# Mutating a minibinder against an Acinetobacter DUF4476 protein

The target is a DUF4476 domain-containing protein from Acinetobacter.

Target sequence: MLAVGLGISMNCFADSDQDFESKYFEVMDDANLAQIKKYQFSEKHKNSTLSEADKVEEKMLDCLALKTELSFYQLVNNNPDAYVQYMKKQGLDFSYNAEKFKNGIYEVDQKLKSSGCTN

Starting binder sequence: DARKRFEKFLKERIKIIEELEKKLEELEAAEDEEDEEERKKQIKEAKDALKQFEGLFPELIAYYLAQ

A model of the two together, with the target as the first chain:
């Protein structure tokens, strides 16, 4: 595999319409799952004291939800034309709001820093 | 595949939004609560959570609701 790709060794074809669609659903699926799992964890433990293992899991879920949300905002902010074209292709009539995604990046990044979320 | 998985999670997401809306309505109607500060805190937390769940992927939520 690597030897075949020596002249074009990087996967830099990422900006095709098909590539954007694949990345979009992967990022959305990850972010959506992370937020739902965080919510389900909170509901499961709303009437109980968290064990030390539960506290570790809670922080992991909080951080994963933030990291995946950031990845989504970054994908759209970095590919605004591809995003708009893909949504129109799906028949969706949205008001695209670039400020929402830029503000989302800033806010989530601040939350990651204040929460001590590291890789 | 990823689209089918996302549609499944989108349905669950809308269910959570509906639960938060109902919780918010109940909290706002409970004016005679003994601890008003706790009620106001819970209202803010429910509003923040609702904003988060409605804010992420608004285009696909609108698509699902339009069906």
């Amino acid at each position: 595999m690597l030897a075949v790709g020596l002249g074009i060794s990087m996967n830099c074809f990422a900006d095709s319409d098909q590539d954007f669609e694949s990345k979009y659903f992967e990022v959305m699926d990850d972010a959506n799952l992370a937020q739902i799992k965080k919510y389900q964890f909170s509901e499961k433990h709303k009437n109980s004291t968290l064990s030390e293992a539960d506290k570790v899991e809670e922080k992991m879920l909080d951080c994963l939800a933030l990291k995946t949300e950031l990845s989504f905002y970054q994908l759209v902010n970095n590919n605004p034309d591809a995003y708009v074209q893909y949504m129109k292709k799906q028949g969706l009539d949205f008001s695209y709001n670039a400020e929402k995604f830029k503000n989302g990046i800033y806010e989530v990044d601040q939350k990651l820093k204040s929460s001590g979320c590291t890789n | 595949d990823a689209r089918k998985r996302f549609e499944k999670f989108l349905k669950e997401r809308i269910k959570i939004i509906e639960e938060l809306e109902k919780k918010l309505e109940e909290l706002e109607a409970a004016e005679d609560e003994e601890d008003e500060e706790e009620r106001k805190k819970q209202i803010k937390e429910a509003k923040d959570a609702l904003k988060q769940f409605e804010g992420l992927f608004p285009e696909l939520i609108a698509y699902y609701l339009a069906q």

All structures and binding effects described here are computed, and confirming them would take experiments.

## 1. F6M/L60S

Q: Binder Phe6 rests against target Phe25 and Met28, and binder Leu60 against target Leu92. What does F6M/L60S do to the starting design?

A: It is predicted to weaken binding. No reliable bound structure emerges. Lost hydrophobic packing may be responsible, but the two mutations cannot be separated here.

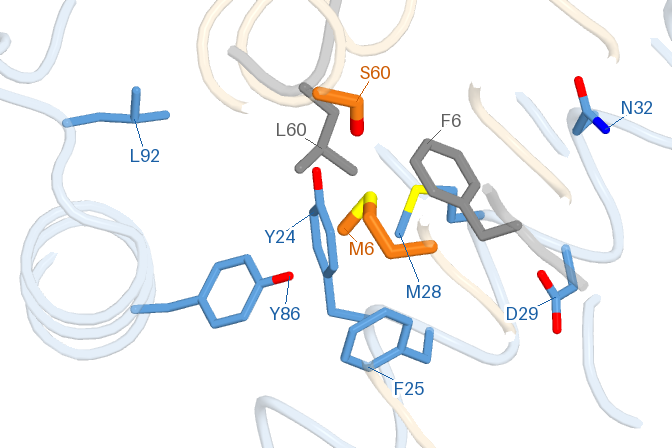
F6M/L60S with target residues including Phe25, Met28 and Leu92; old side chains are gray, new ones orange and target residues blue. Each close-up shows one of several predicted models, with close polar atoms joined by dashes; the text goes by what most predictions agree on, which may be fewer bonds.

## 2. F57Q

Q: Phe57, in a binder loop, touches target Met28 and Phe72. How does F57Q fare?

A: This is a poorer predicted binder, and its placement is uncertain. A polar amide probably suits these nonpolar neighbors less well than a ring does.

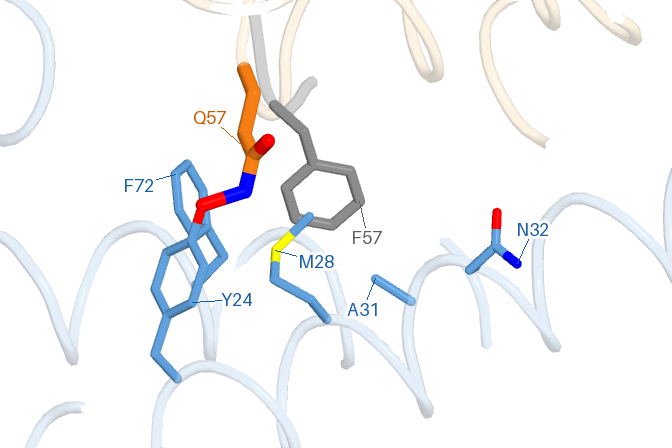
F57Q with target residues including Met28 and Phe72.

## 3. E19W

Q: Glu19, in the binder's first helix, hydrogen-bonds to target Tyr39. What follows from E19W?

A: The design is inferior by the score and has no dependable pose. Tryptophan cannot accept a hydrogen bond as glutamate does, which may explain the loss.

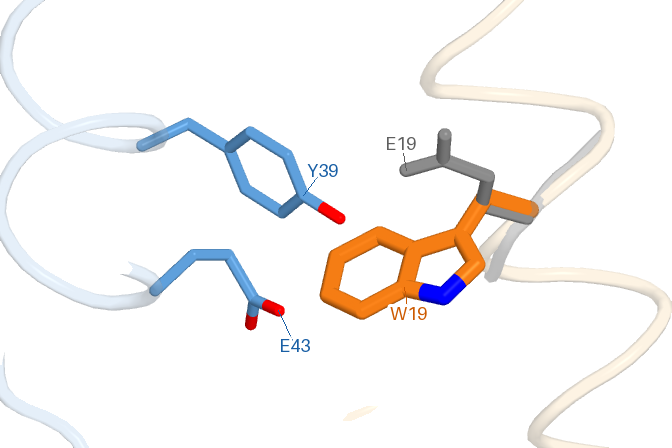
E19W overlaid on the earlier pose, with target Tyr39 and Glu43.

## 4. L60A

Q: Leu60, in the binder's third helix, meets target Leu92. What is the effect of L60A?

A: Predicted binding is essentially unchanged, and leucine stays. Alanine only grazes target Leu92, suggesting that this contact contributes little.

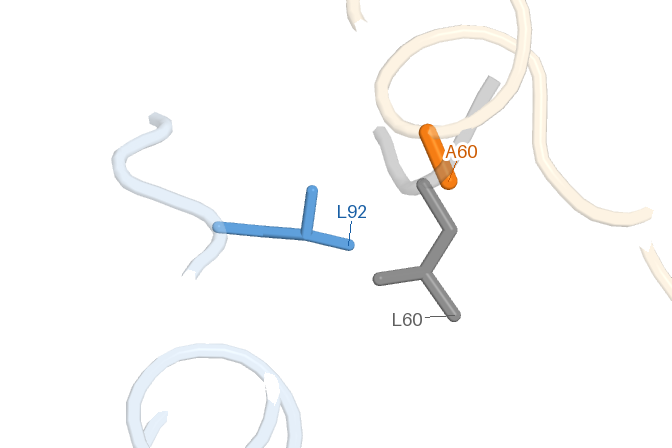
L60A with target Leu92, the old binder overlaid on the new pose.

## 5. R13I/E59Q

Q: Binder Arg13 hydrogen-bonds to target Asn32 and Gln35. Binder Glu59 hydrogen-bonds to target Tyr83 and touches Phe94. What does R13I/E59Q do?

A: The pair is predicted to weaken binding greatly. The complex cannot be modelled with confidence. Isoleucine removes side-chain hydrogen bonding and glutamine removes a charge, and either could matter.

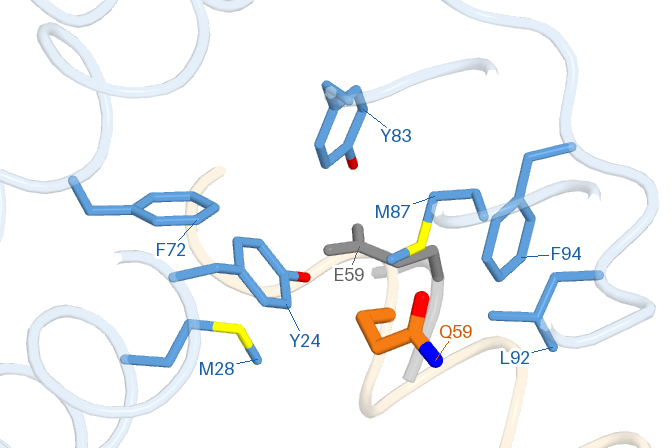
E59Q overlaid on the earlier pose, with target residues including Tyr83 and Phe94.

## 6. F57I/E59Q

Q: Binder Phe57 contacts target Met28 and Phe72, while binder Glu59 reaches target Tyr83 and Phe94. How does F57I/E59Q compare with the start?

A: It is a far poorer predicted binder, with no trustworthy placement. Losing the ring, the charge or both may be the cause.

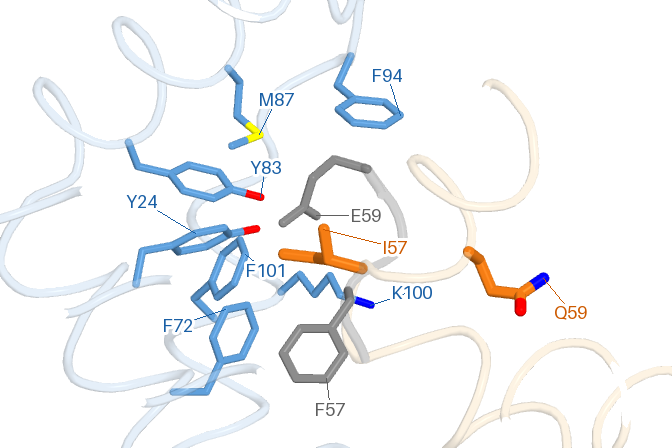
F57I/E59Q overlaid on the earlier pose, with target residues including Phe72, Tyr83 and Phe94.

## 7. F53Y/E59Q

Q: Phe53, in the binder's second helix, lies against target Gln35, Ile36 and Tyr39. What happens with F53Y/E59Q, which also alters the partner of target Tyr83?

A: The design is far inferior by the score, and its pose is unresolved. E59Q is common to three large losses, which implicates the missing carboxylate without isolating it.

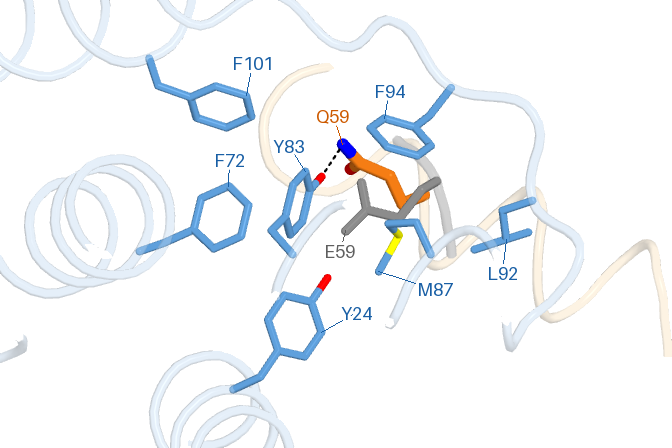
E59Q with target residues including Phe72, Tyr83 and Phe94.

## 8. F6Y

Q: Binder Phe6 sits against target Phe25 and Met28. What comes of adding a hydroxyl through F6Y?

A: The score is about level, so phenylalanine remains. Tyrosine keeps both contacts, and binder Phe57 gains one with target Tyr24. The shared ring probably does the same job.

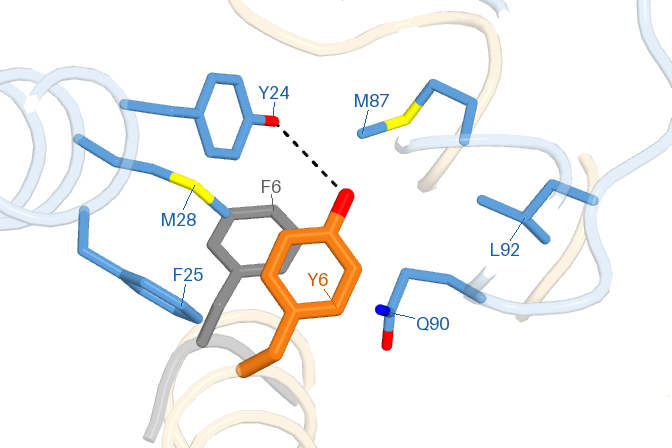
F6Y with target residues including Phe25 and Met28, the old binder overlaid on the new pose.

## 9. L10V

Q: Leu10, in the binder's first helix, has no lasting contact with the target. What does L10V do?

A: It is predicted to strengthen binding, giving the best design so far. Valine makes no steady contact either. However, binder Arg3 now hydrogen-bonds to the backbone of target Gln90, and binder Arg5 and Phe6 reach target Phe25 and Tyr24, respectively. The smaller side chain may let the helix settle differently.

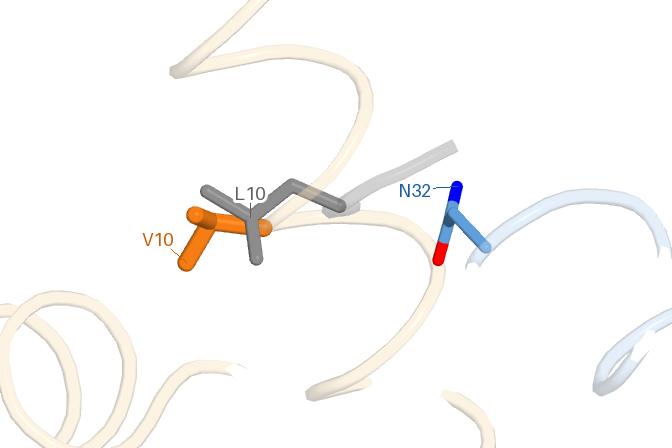
L10V with target Asn32.

## 10. E12D

Q: With L10V carried forward, binder Glu12 hydrogen-bonds to target Asn32. How does E12D fare?

A: A poorer predicted binder results. Aspartate loses that bond and merely brushes target Ile36, while binder Phe6 loses target Tyr86 and Gln90. The charge is unchanged, so shorter reach is a plausible cause.

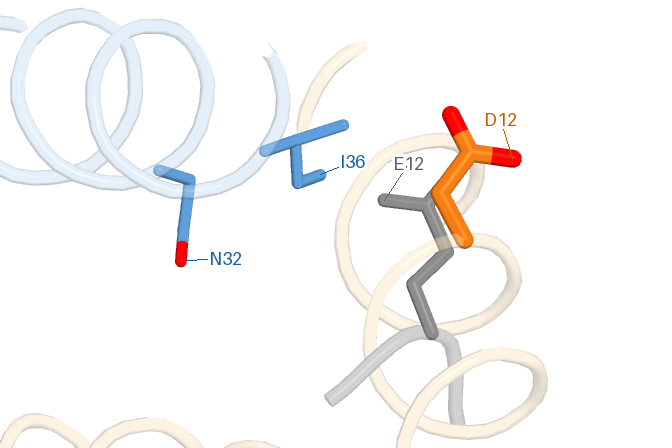
E12D with target Asn32 and Ile36.

## 11. L20Y

Q: Leu20, in the binder's first helix, leans on target Tyr39. What is the effect of L20Y?

A: The mutation is predicted to weaken binding. Tyrosine still touches target Tyr39, binder Gln52 gains a hydrogen bond to target Glu69, and binder Phe53 loses target Ile36. These mixed changes offer no clear explanation.

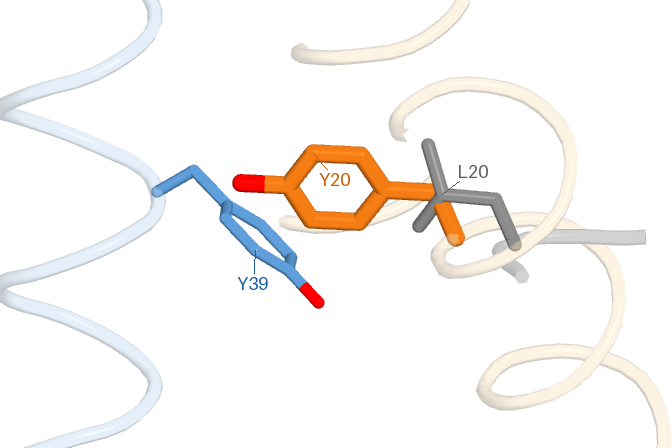
L20Y with target Tyr39.

## 12. L56D

Q: Leu56, in the binder loop, contacts target Glu69, Phe72 and Tyr73. What follows from L56D?

A: This design is far inferior by the score and cannot be placed reliably. Aspartate probably gives up packing against the rings while repelling target Glu69.

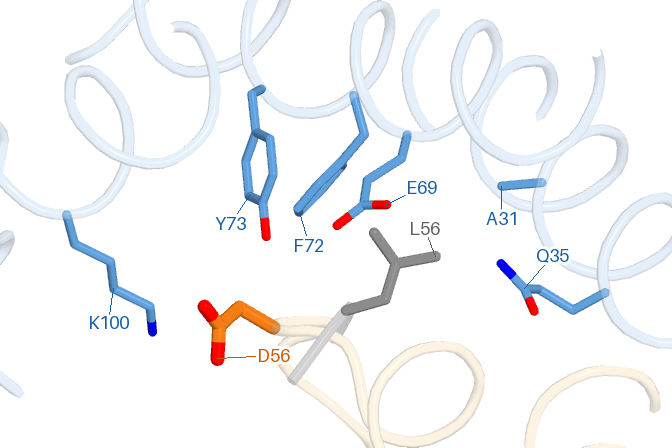
L56D with target residues including Glu69, Phe72 and Tyr73.

## 13. F9H

Q: Phe9, in the binder's first helix, rests on target Met28 and Asn32. How does F9H compare with the best design so far?

A: It is a better predicted binder and is carried forward. Histidine hydrogen-bonds to target Asp29, packs against Asp29 and Leu33, and has a backbone hydrogen bond with Asn32. The pose shifts: binder Glu12 gains a hydrogen bond to target Gln40, while the contacts gained with L10V disappear. A polar side chain seems to suit this partly polar patch.

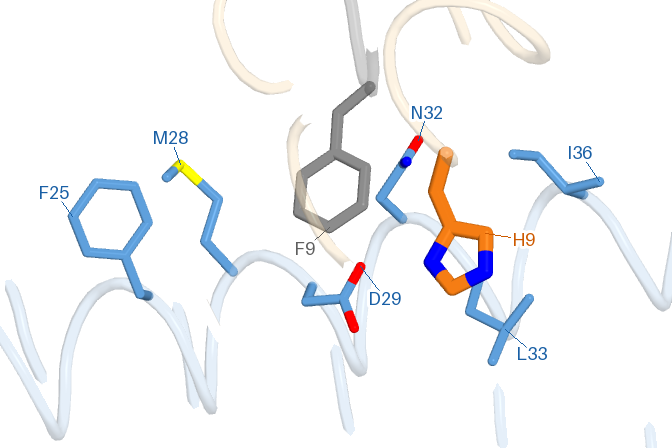
F9H with target residues including Asp29, Asn32 and Leu33.

## 14. H9T/Q52F

Q: Binder His9 engages target Asp29, Asn32 and Leu33, while Gln52 in the binder's second helix skims target Gln35. What does H9T/Q52F do?

A: Together they are predicted to weaken binding. Threonine hydrogen-bonds to target Asp29 and Asn32, and phenylalanine meets target Gln35 and Lys38. Elsewhere, binder Leu56, Glu59 and Leu60 lose target Ala31, Phe94 and Leu92, respectively. These losses may outweigh the gains, though neither mutation can be blamed alone.

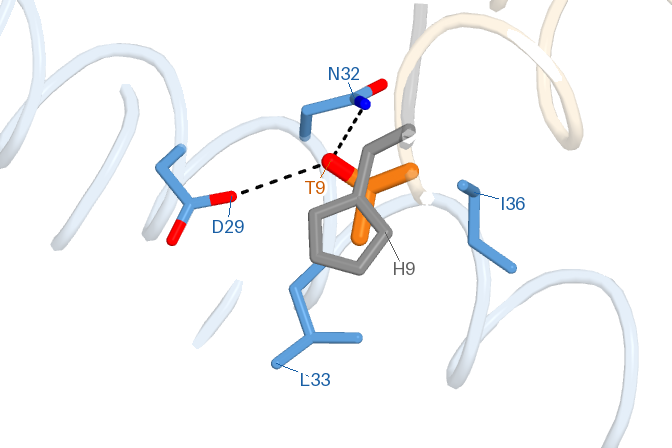
H9T with target Asp29, Asn32, Leu33 and Ile36.

## 15. Q52F/L56K

Q: Binder Gln52 lightly touches target Gln35, and binder Leu56 lies against target Ala31, Phe72 and Tyr73. How does Q52F/L56K fare?

A: It is superior by the score and becomes the best design so far. Phenylalanine packs against target Gln35, and lysine forms a salt bridge with target Glu69. Binder Phe57 also gains target Ala31, Gln35 and Glu69. Charge pairing would fit both this result and L56D, but the mutations share the credit.

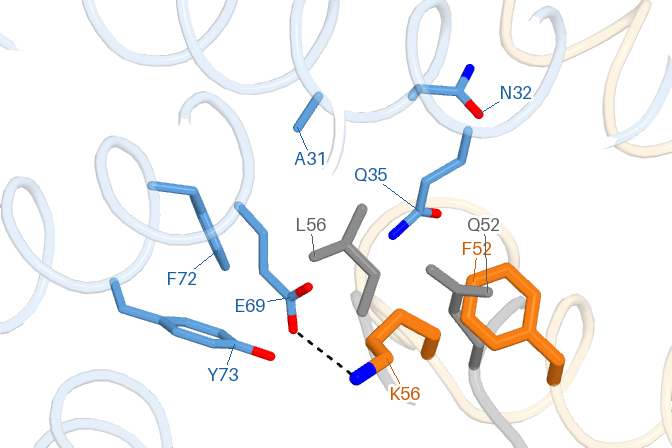
Q52F/L56K with target residues including Gln35, Glu69 and Phe72.

## 16. K23N/E59R

Q: Binder Lys23 sits near the like-charged target Lys46. Binder Glu59 now lies among target Phe72, Tyr83, Met87 and Phe94, with a hydrogen bond to Tyr83 and a salt bridge to Lys100. What happens with K23N/E59R?

A: The design is a poorer predicted binder. The pose shifts, and neither new residue holds a steady target contact. Losing the glutamate's interactions probably costs more than easing the lysine repulsion returns.

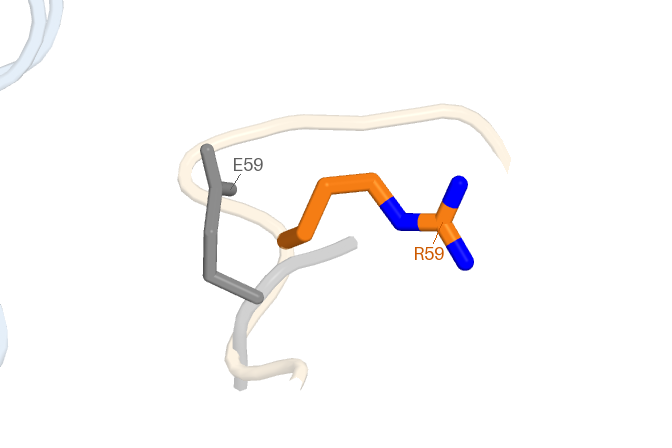
E59R, the old binder overlaid on the new pose, with no target residue near enough to draw.

## 17. F57W

Q: Binder Phe57 now touches target Met28, Ala31, Gln35, Glu69, Phe72 and Tyr73. What does F57W do?

A: The larger ring is predicted to weaken binding. It loses target Gln35 and Tyr73, and binder Glu59 stops packing against target Tyr83, although contacts appear elsewhere. Together with F57Q, this suggests a site fitted to phenylalanine's size and nonpolar character.

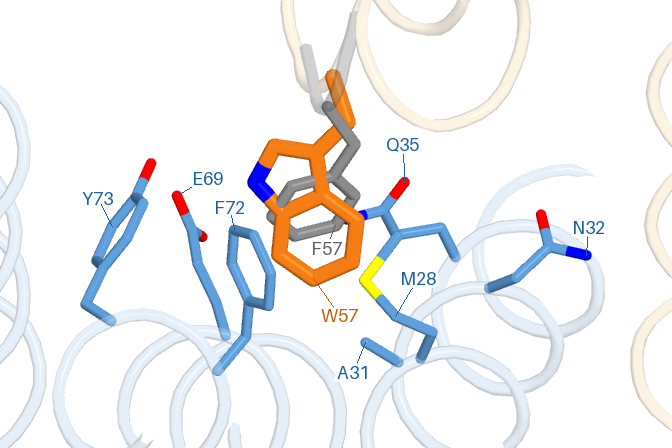
F57W with target residues including Met28, Gln35, Phe72 and Tyr73.

## 18. H9N

Q: Binder His9 has hydrogen bonds with target Asp29 and Asn32 and touches Leu33. What is the effect of H9N?

A: Predicted binding is about the same, and histidine stays. Asparagine preserves both bonds but drops the target Leu33 contact, and binder Glu12 loses its bond to target Gln40. A small hydrogen-bonding amide appears able to stand in for histidine.

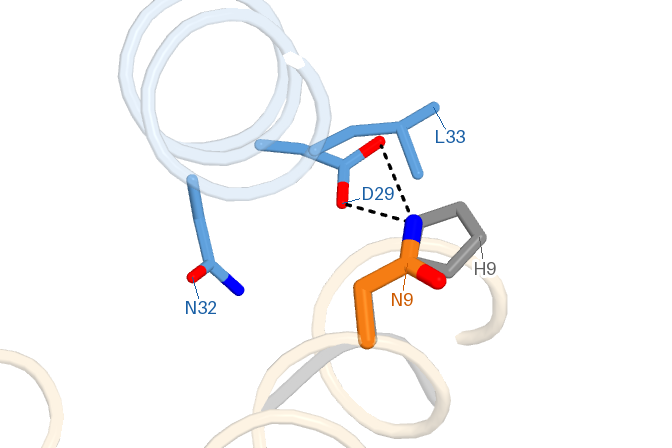
H9N with target Asp29, Asn32 and Leu33.

## What the predictions favor

The best design overall carries F9H/L10V/Q52F/L56K and is a far better predicted binder than the start.

Final binder sequence: DARKRFEKHVKERIKIIEELEKKLEELEAAEDEEDEEERKKQIKEAKDALKFFEGKFPELIAYYLAQ

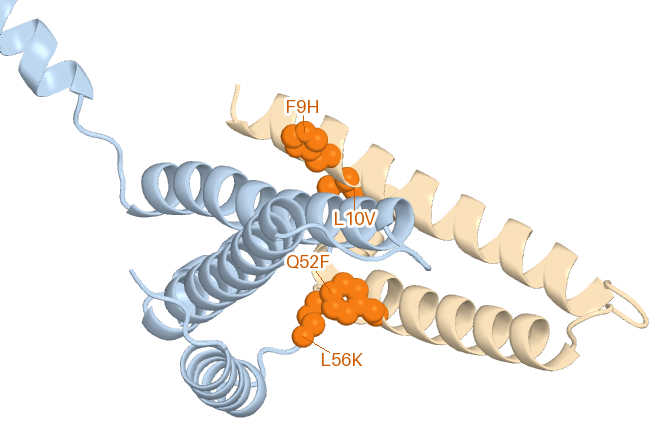
The final complex, with the target pale blue, the binder pale orange and the mutated side chains as orange spheres.

Along the binder's first helix, the predictions favor phenylalanine or tyrosine at 6 against target Phe25 and Met28, and histidine or asparagine at 9 facing target Asp29. They prefer valine to leucine at 10, apparently indirectly, and glutamate to aspartate at 12. Binder Arg13 supplies hydrogen bonds, while Ile16 and Phe53 cover target Tyr39.

Around the binder loop, they favor Phe52 together with Lys56, which pairs with target Glu69, and Phe57 against target Met28 and Phe72. Binder Glu59, reaching target Tyr83 and Lys100, also looks worth keeping, although it is never mutated alone.

They disfavor aspartate at binder position 56, glutamine or tryptophan at 57, and the bulky rings tried at 19 and 20. Every design that removes the negative charge at 59 is a poorer predicted binder.